# Substitutions in a minibinder against a DUF5615 protein

The target is a DUF5615 domain-containing protein from Bacteroidota, possibly one domain of a longer chain.

Target sequence: MKILANENFPKASIQWLRERHVDIISVGEHYSGSKDEEVMNLAIQENRTILTFDRDYGELIFKKGYKPLAGVVYFRWNSFTPEAPGQFIHELLTNADVQLTGNFSVIDENFIIRQRKI

Starting binder: MLRELIRRFRRRLRRGGSADSEEDYRLMMKIMFRISKEIAEKAEDPSVKLTAKLQARIIRRRASGDVDAEVVRKLARYMKRLIELYEEEEQ

Structure prediction before any mutation:
Amino acid sequence: MKILANENFPKASIQWLRERHVDIISVGEHYSGSKDEEVMNLAIQENRTILTFDRDYGELIFKKGYKPLAGVVYFRWNSFTPEAPGQFIHELLTNADVQLTGNFSVIDENFIIRQRKI
Amino acid sequence: MLRELIRRFRRRLRRGGSADSEEDYRLMMKIMFRISKEIAEKAEDPSVKLTAKLQARIIRRRASGDVDAEVVRKLARYMKRLIELYEEEEQ
Repeated sequence: MKILANENFPKASIQWLRERHVDIISVGEHYSGSKDEEVMNLAIQENRTILTFDRDYGELIFKKGYKPLAGVVYFRWNSFTPEAPGQFIHELLTNADVQLTGNFSVIDENFIIRQRKI
Repeated sequence: MLRELIRRFRRRLRRGGSADSEEDYRLMMKIMFRISKEIAEKAEDPSVKLTAKLQARIIRRRASGDVDAEVVRKLARYMKRLIELYEEEEQ
């Protein structure tokens, strides 16, 4: 599974995942200031799952027609430790019942997962 | 059976954990696992079913390691919210 973390994704989570050998590229490290459309295009080109806290990615998919078929994970979280998003996504990546590919996945503060096919 | 399991979970959650042993923590893990499996089977809402399946797997994985108060408290918070959503669905 190849990951593209949007700029606001916590650095502690990225480090936590890399220590566990997750293939992750950080927009904040290499592409700081990129527009959401540019991040979307990079994810499509490299077949990477996007991790984001920004609602705008849903609009890009469902209103503007972008097809990030490796999937998008949108965290609707307001308060968390910096490692928590990384720890949670790792549980998703290791769970065969959860398929991120092909889906826009919304995770709320109650850890409820809702998926919509891209 | 699901209602009885939920009643047991809630009773143990209200009691707190100040005197709990490793056996008490592992019993709580078993109760939560059974609840998550029952909700995954019985829930109608696809999101609730998916979440219950995820929680069941997380609980099973964590039970294979060291289980302490922190592990149980974290998983219990998730379980409490899952139960609430399931019960709202039935109304």

The target site spans a helix bearing Phe88, Glu91, Leu92 and Thr94, a strand from Phe111 to Gln115, and loop residues Asn95, Asp97, Val98 and Asn110. All structures and binding effects here are computed, not measured. Each trial modifies the baseline, the best design so far.

## Trial 1: S47D

Binder Ser47 lies in helix 3, and the starting design has no reliable placement on the target. Is S47D predicted to be affinity-enhancing, affinity-reducing or affinity-neutral?

Result: Strongly affinity-enhancing, and S47D enters the baseline. Asp47 rests against target Arg114 and hydrogen-bonds to the Gln115 backbone. Its negative charge beside the arginine may help anchor the helix.

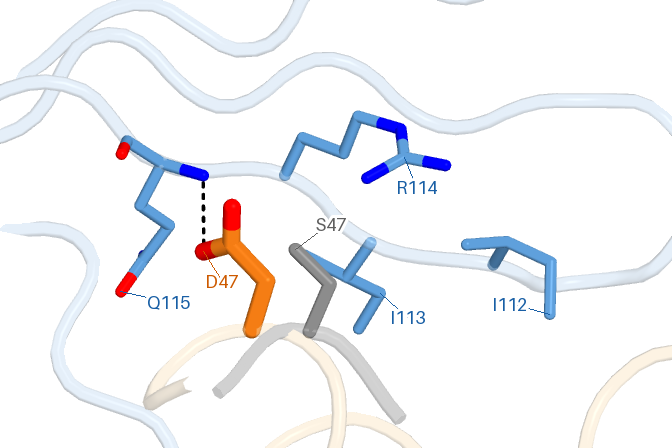
S47D with target Ile112 to Gln115, showing the old side chain in gray, the new in orange and target residues in blue. In every panel, a dashed line is a polar contact in that particular model; the text follows the consensus of the predictions, so the two can differ.

## Trial 2: Y78A

Binder Tyr78, in helix 4, touches target Asn110 and Phe111. Does Y78A compromise predicted binding?

Result: It doesn't; it strengthens it, and Y78A is kept. Ala78 still meets Asn110, and binder Gln55 gains a hydrogen bond to that residue's backbone. Removing the ring probably lets the surfaces settle together.

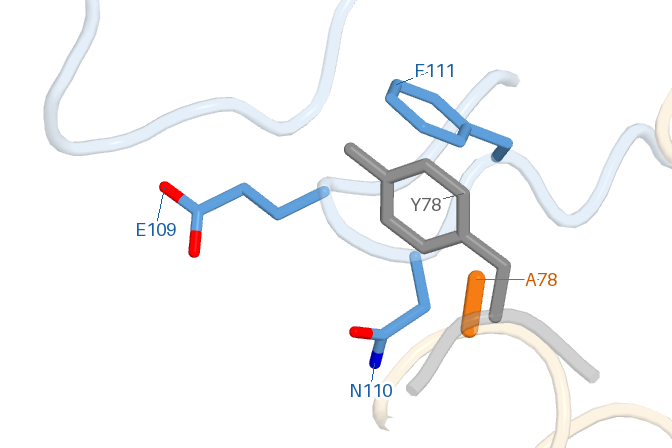
Y78A with target Glu109, Asn110 and Phe111.

## Trial 3: M28L

Binder Met28, in helix 2, makes no lasting target contact. Would M28L be a gain or a loss for predicted binding?

Result: Neither one, so the baseline stands. Leucine also stays off the interface.

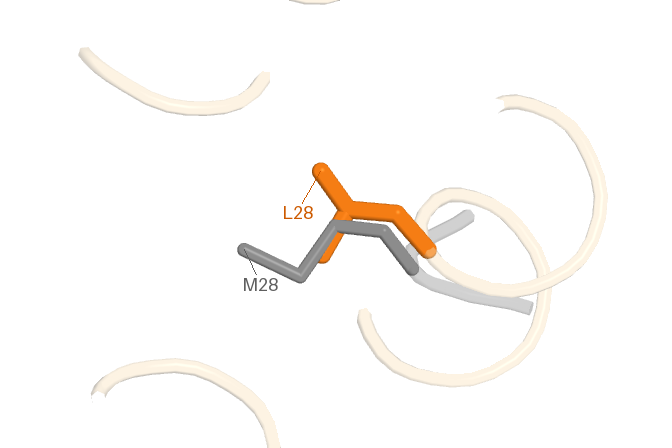
M28L, with no target residue close enough to draw.

## Trial 4: Q55N, R57Y and R81H

Binder Gln55 hydrogen-bonds to the target's Asn110 backbone. Binder Arg57, also in helix 3, forms a salt bridge with target Glu91, bonds to the Thr94 backbone and touches Asn95. Binder Arg81, in helix 4, meets target Asn110 and Ile112, near the similarly charged Arg114. How would you categorise the predicted effect of Q55N, R57Y and R81H together?

Result: Affinity-reducing, and the set is dropped. Asn55 loses contact. Tyr57 keeps arginine's neighbours, binder Arg62 takes up a Glu91 salt bridge, and His81 hydrogen-bonds to Asn110. The shorter reach of Asn55 may matter, but no substitution is isolated.

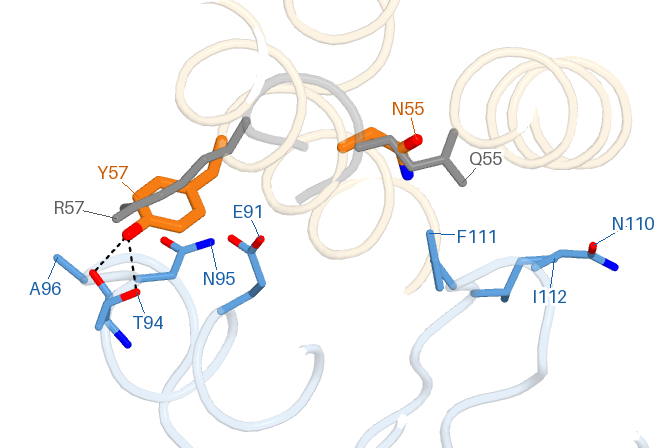
R57Y and Q55N with target Glu91, Thr94, Asn95 and Asn110.

## Trial 5: L75M

Binder Leu75, in helix 4, has no consistent target partner. Does L75M compromise modelled binding?

Result: No, it is about the same, and the baseline stays. Met75 only grazes target Phe111, while binder Ile58 loses contact with target Glu91.

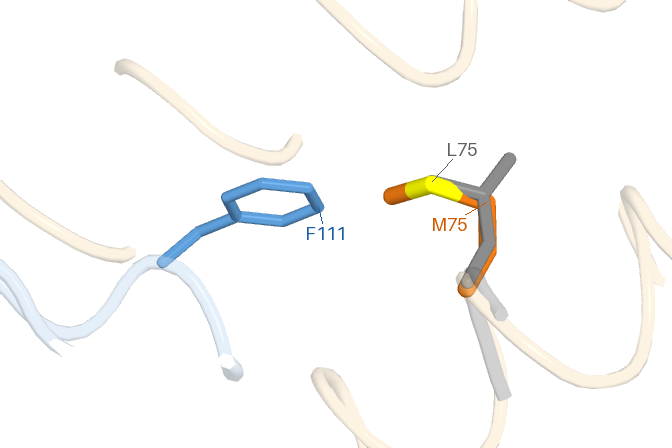
L75M with target Phe111.

## Trial 6: D47N, R61H and L82P

Binder Asp47 engages target Arg114 and Gln115, binder Arg61 pairs with target Glu91, and binder Leu82 brushes target Ile112. Would D47N, R61H and L82P be a predicted gain or loss?

Result: A large loss, and none is kept. The binder no longer docks convincingly. Lost charge pairing or a proline disrupting helix 4 could each contribute.

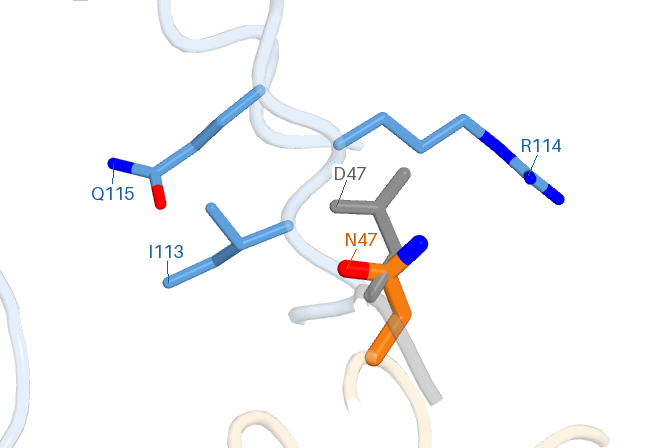
D47N with target Ile113, Arg114 and Gln115.

## Trial 7: R57G, R81L and L85G

Binder Arg57 engages target Glu91, Thr94 and Asn95, while binder Arg81 and Leu85 both touch target Ile112. Should R57G, R81L and L85G enhance, reduce or preserve computed affinity?

Result: They reduce it greatly and are discarded. Gly57 scarcely reaches Glu91, Leu81 touches only target Asn110, and Gly85 loses contact. Uncovering Ile112, losing the salt bridge and putting flexible glycines in helices are all plausible costs.

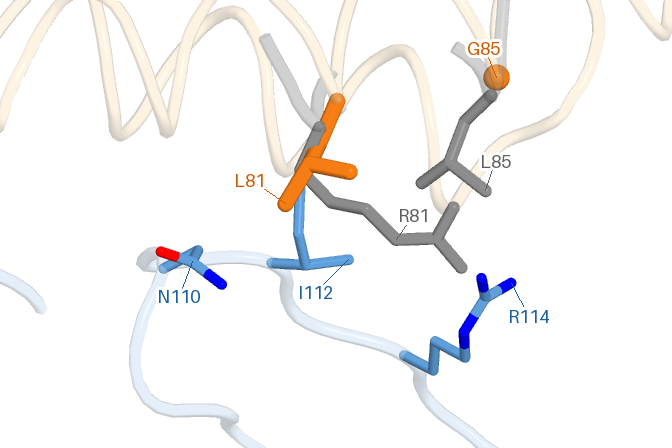
R81L and L85G with target Asn110, Ile112 and Arg114.

## Trial 8: R15A

Binder Arg15, in helix 1, sits away from the target. Does R15A compromise predicted binding?

Result: No, it is intact, probably because Ala15 is likewise remote. The baseline keeps arginine.

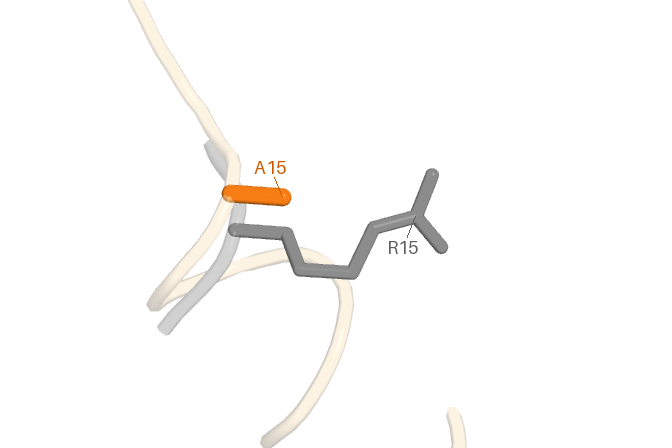
R15A, with no target residue near enough to show.

## Trial 9: Q55F, R61Y and A78I

Binder Gln55 and Ala78 both meet target Asn110, and binder Arg61 pairs with target Glu91. Would Q55F, R61Y and A78I be a gain or a loss for modelled binding?

Result: A large loss, leaving the baseline unchanged. No dependable complex emerges. Crowding near Asn110 or the missing salt bridge might be responsible, but their effects cannot be separated.

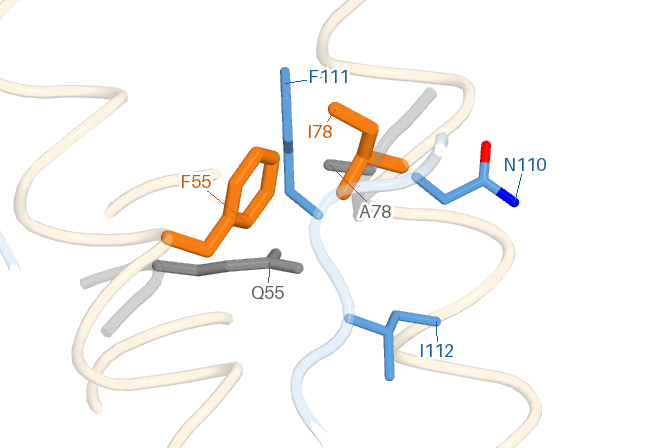
A78I and Q55F with target Asn110, Phe111 and Ile112.

## Trial 10: R34L

Binder Arg34, in helix 2, lies outside the interface. Is R34L expected to be affinity-enhancing, affinity-reducing or affinity-neutral?

Result: Affinity-neutral, and it is not adopted. Leu34 finds no target partner either.

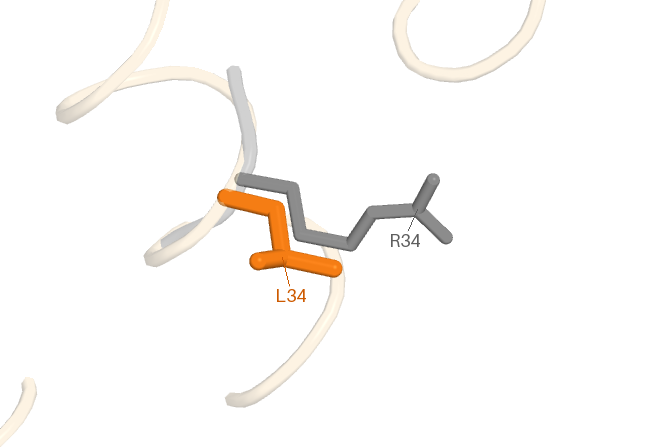
R34L, with no target residue within drawing range.

## Trial 11: D47E, R57H and A78D

Binder Asp47 meets target Arg114 and Gln115, binder Arg57 bridges to target Glu91, and binder Ala78 touches target Asn110. Do D47E, R57H and A78D compromise predicted binding?

Result: Yes, severely, and the baseline stands. With no trustworthy placement, the reasons are tentative: glutamate may overreach at 47, histidine may fall short at 57, or aspartate may bury a charge at 78.

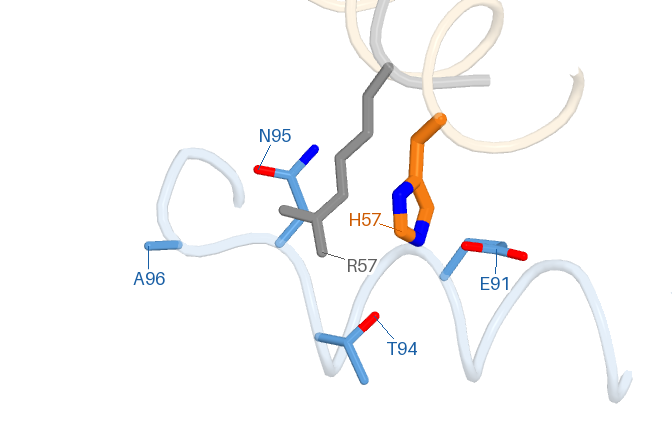
R57H with target Glu91, Thr94, Asn95 and Ala96.

## Trial 12: R57Y

Binder Arg57 contacts target Glu91, Thr94 and Asn95. Would R57Y alone be a gain or a loss for predicted binding?

Result: Neither one, so arginine stays. Tyr57 lies against Glu91 and Asn95 and hydrogen-bonds to Thr94, apparently making up for the salt bridge. This suggests that the loss in trial 4 involves Q55N, R81H or the combination.

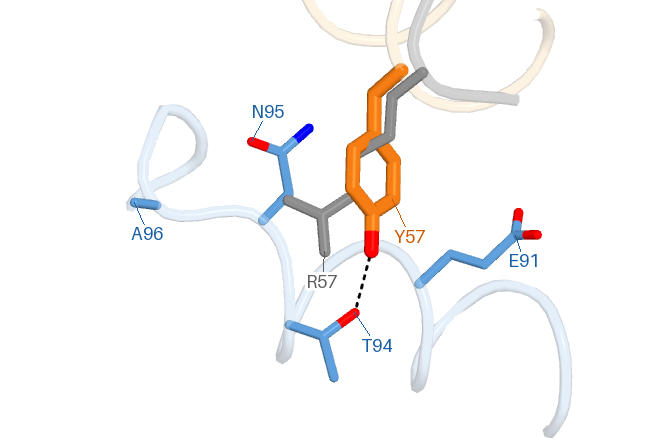
R57Y with target Glu91, Thr94, Asn95 and Ala96.

## Trial 13: L50K

Binder Leu50, in helix 3, nestles among target Asp97, Val98, Ile113 and Gln115. How would you categorise the effect of L50K on computed affinity?

Result: Affinity-reducing, so leucine remains. Lys50 trades that packing for a hydrogen bond to Gln115. A charged side chain probably suits the nonpolar Val98 and Ile113 poorly.

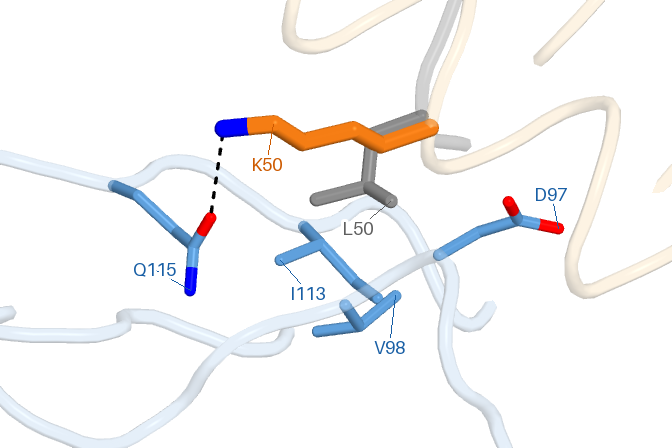
L50K with target Asp97, Val98, Ile113 and Gln115.

## Trial 14: T51K

Binder Thr51, in helix 3, touches target Ile112 and hydrogen-bonds to the Ile113 backbone. Does T51K compromise modelled binding?

Result: Yes, severely, and threonine stays. The variant has no credible docking position. Lysine is probably too long to fit against the strand and cannot reproduce threonine's close hydroxyl bond.

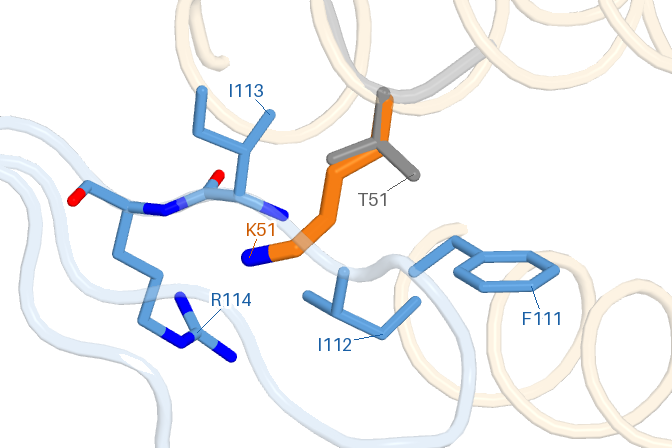
T51K laid onto the earlier design's pose, with target Phe111 to Arg114.

## Trial 15: L54V, Q55F and V71E

Binder Leu54 touches target Phe88 and Leu92, binder Gln55 bonds to target Asn110, and binder Val71, in helix 4, has no regular partner. Would L54V, Q55F and V71E be a predicted gain or loss?

Result: A large gain, and all three join the baseline. Val54 meets target Leu92 and Ile113, Phe55 lies against target Phe111, and Glu71 stays out of contact. Better nonpolar packing is a likely reason, though no single substitution can be credited. Q55F also appears in the losing trial 9, so its companions matter.

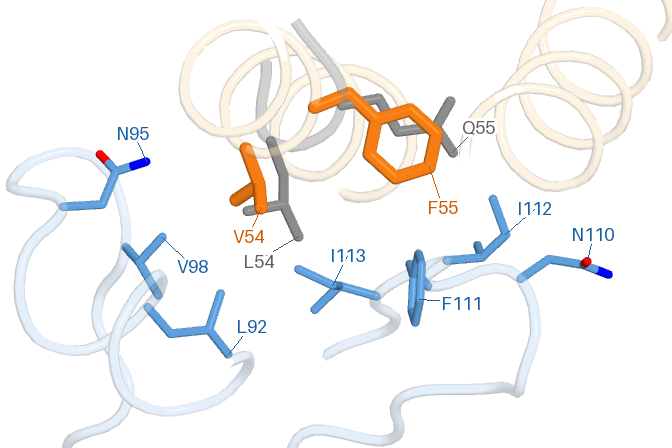
L54V and Q55F with target Leu92, Val98, Asn110, Phe111 and Ile113.

## Trial 16: A78I

Binder Ala78 touches target Asn110. Is A78I predicted to enhance, reduce or preserve affinity?

Result: It reduces it, and alanine is retained. Ile78 reaches both Asn110 and target Phe111, but binder Phe55 loses Phe111 and binder Ile58 loses target Phe88. As with tyrosine, bulk here seems to obstruct better contacts nearby.

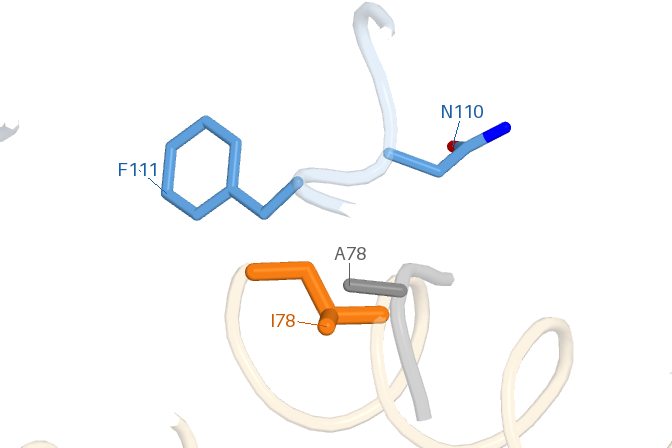
A78I with target Asn110 and Phe111.

## Trial 17: M32A

Binder Met32, in helix 2, does not engage the target. Does M32A compromise predicted binding?

Result: No, it is essentially unchanged, and the baseline stands. Ala32 also lies clear of the interface.

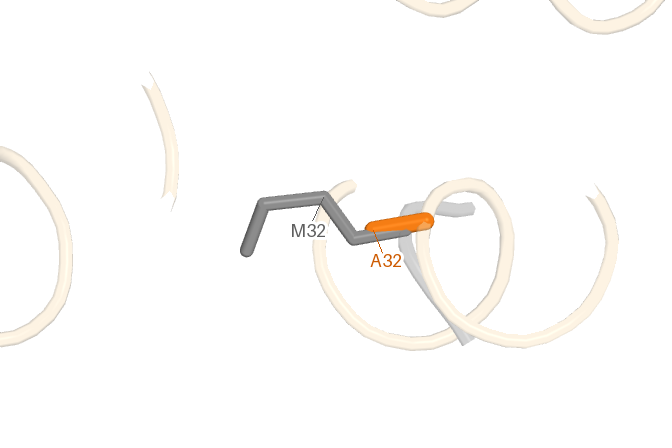
M32A, with no target residue close enough to appear.

## What this target wants from a binder

The best design carries S47D, L54V, Q55F, V71E and Y78A, and its predicted binding is far better than that of the starting design.

Final binder: MLRELIRRFRRRLRRGGSADSEEDYRLMMKIMFRISKEIAEKAEDPDVKLTAKVFARIIRRRASGDVDAEEVRKLARAMKRLIELYEEEEQ

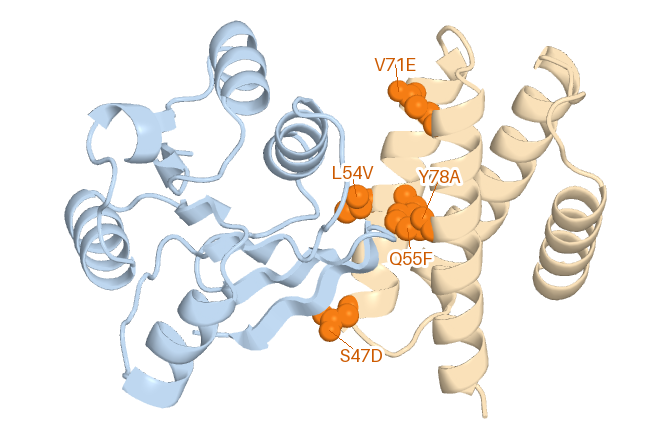
The final complex, with the target pale blue, the binder pale orange and side chains that differ from the start as orange spheres.

The predictions favor an interface carried by binder helix 3. Along the target strand, they favor aspartate at binder position 47 and threonine at 51, both short side chains at positions that hydrogen-bond to the target backbone. They also favor a nonpolar centre: binder Leu50 against target Val98 and Ile113, with binder Val54 and Phe55, tested only in combination, against target Leu92, Ile113 and Phe111.

Facing the target helix, binder position 57 accepts arginine or tyrosine. Binder Ile58 covers target Phe88, and binder Arg61 pairs with target Glu91, though neither is tested alone. On binder helix 4, the predictions favor a small residue at 78, while Arg81 and Leu85 cover target Ile112 with their individual worth unresolved.

The predictions argue against lysine at binder positions 50 or 51 and bulk at 78, and less certainly against glycine or proline in the contacting helices. The single substitutions tried in helices 1 and 2 make little predicted difference.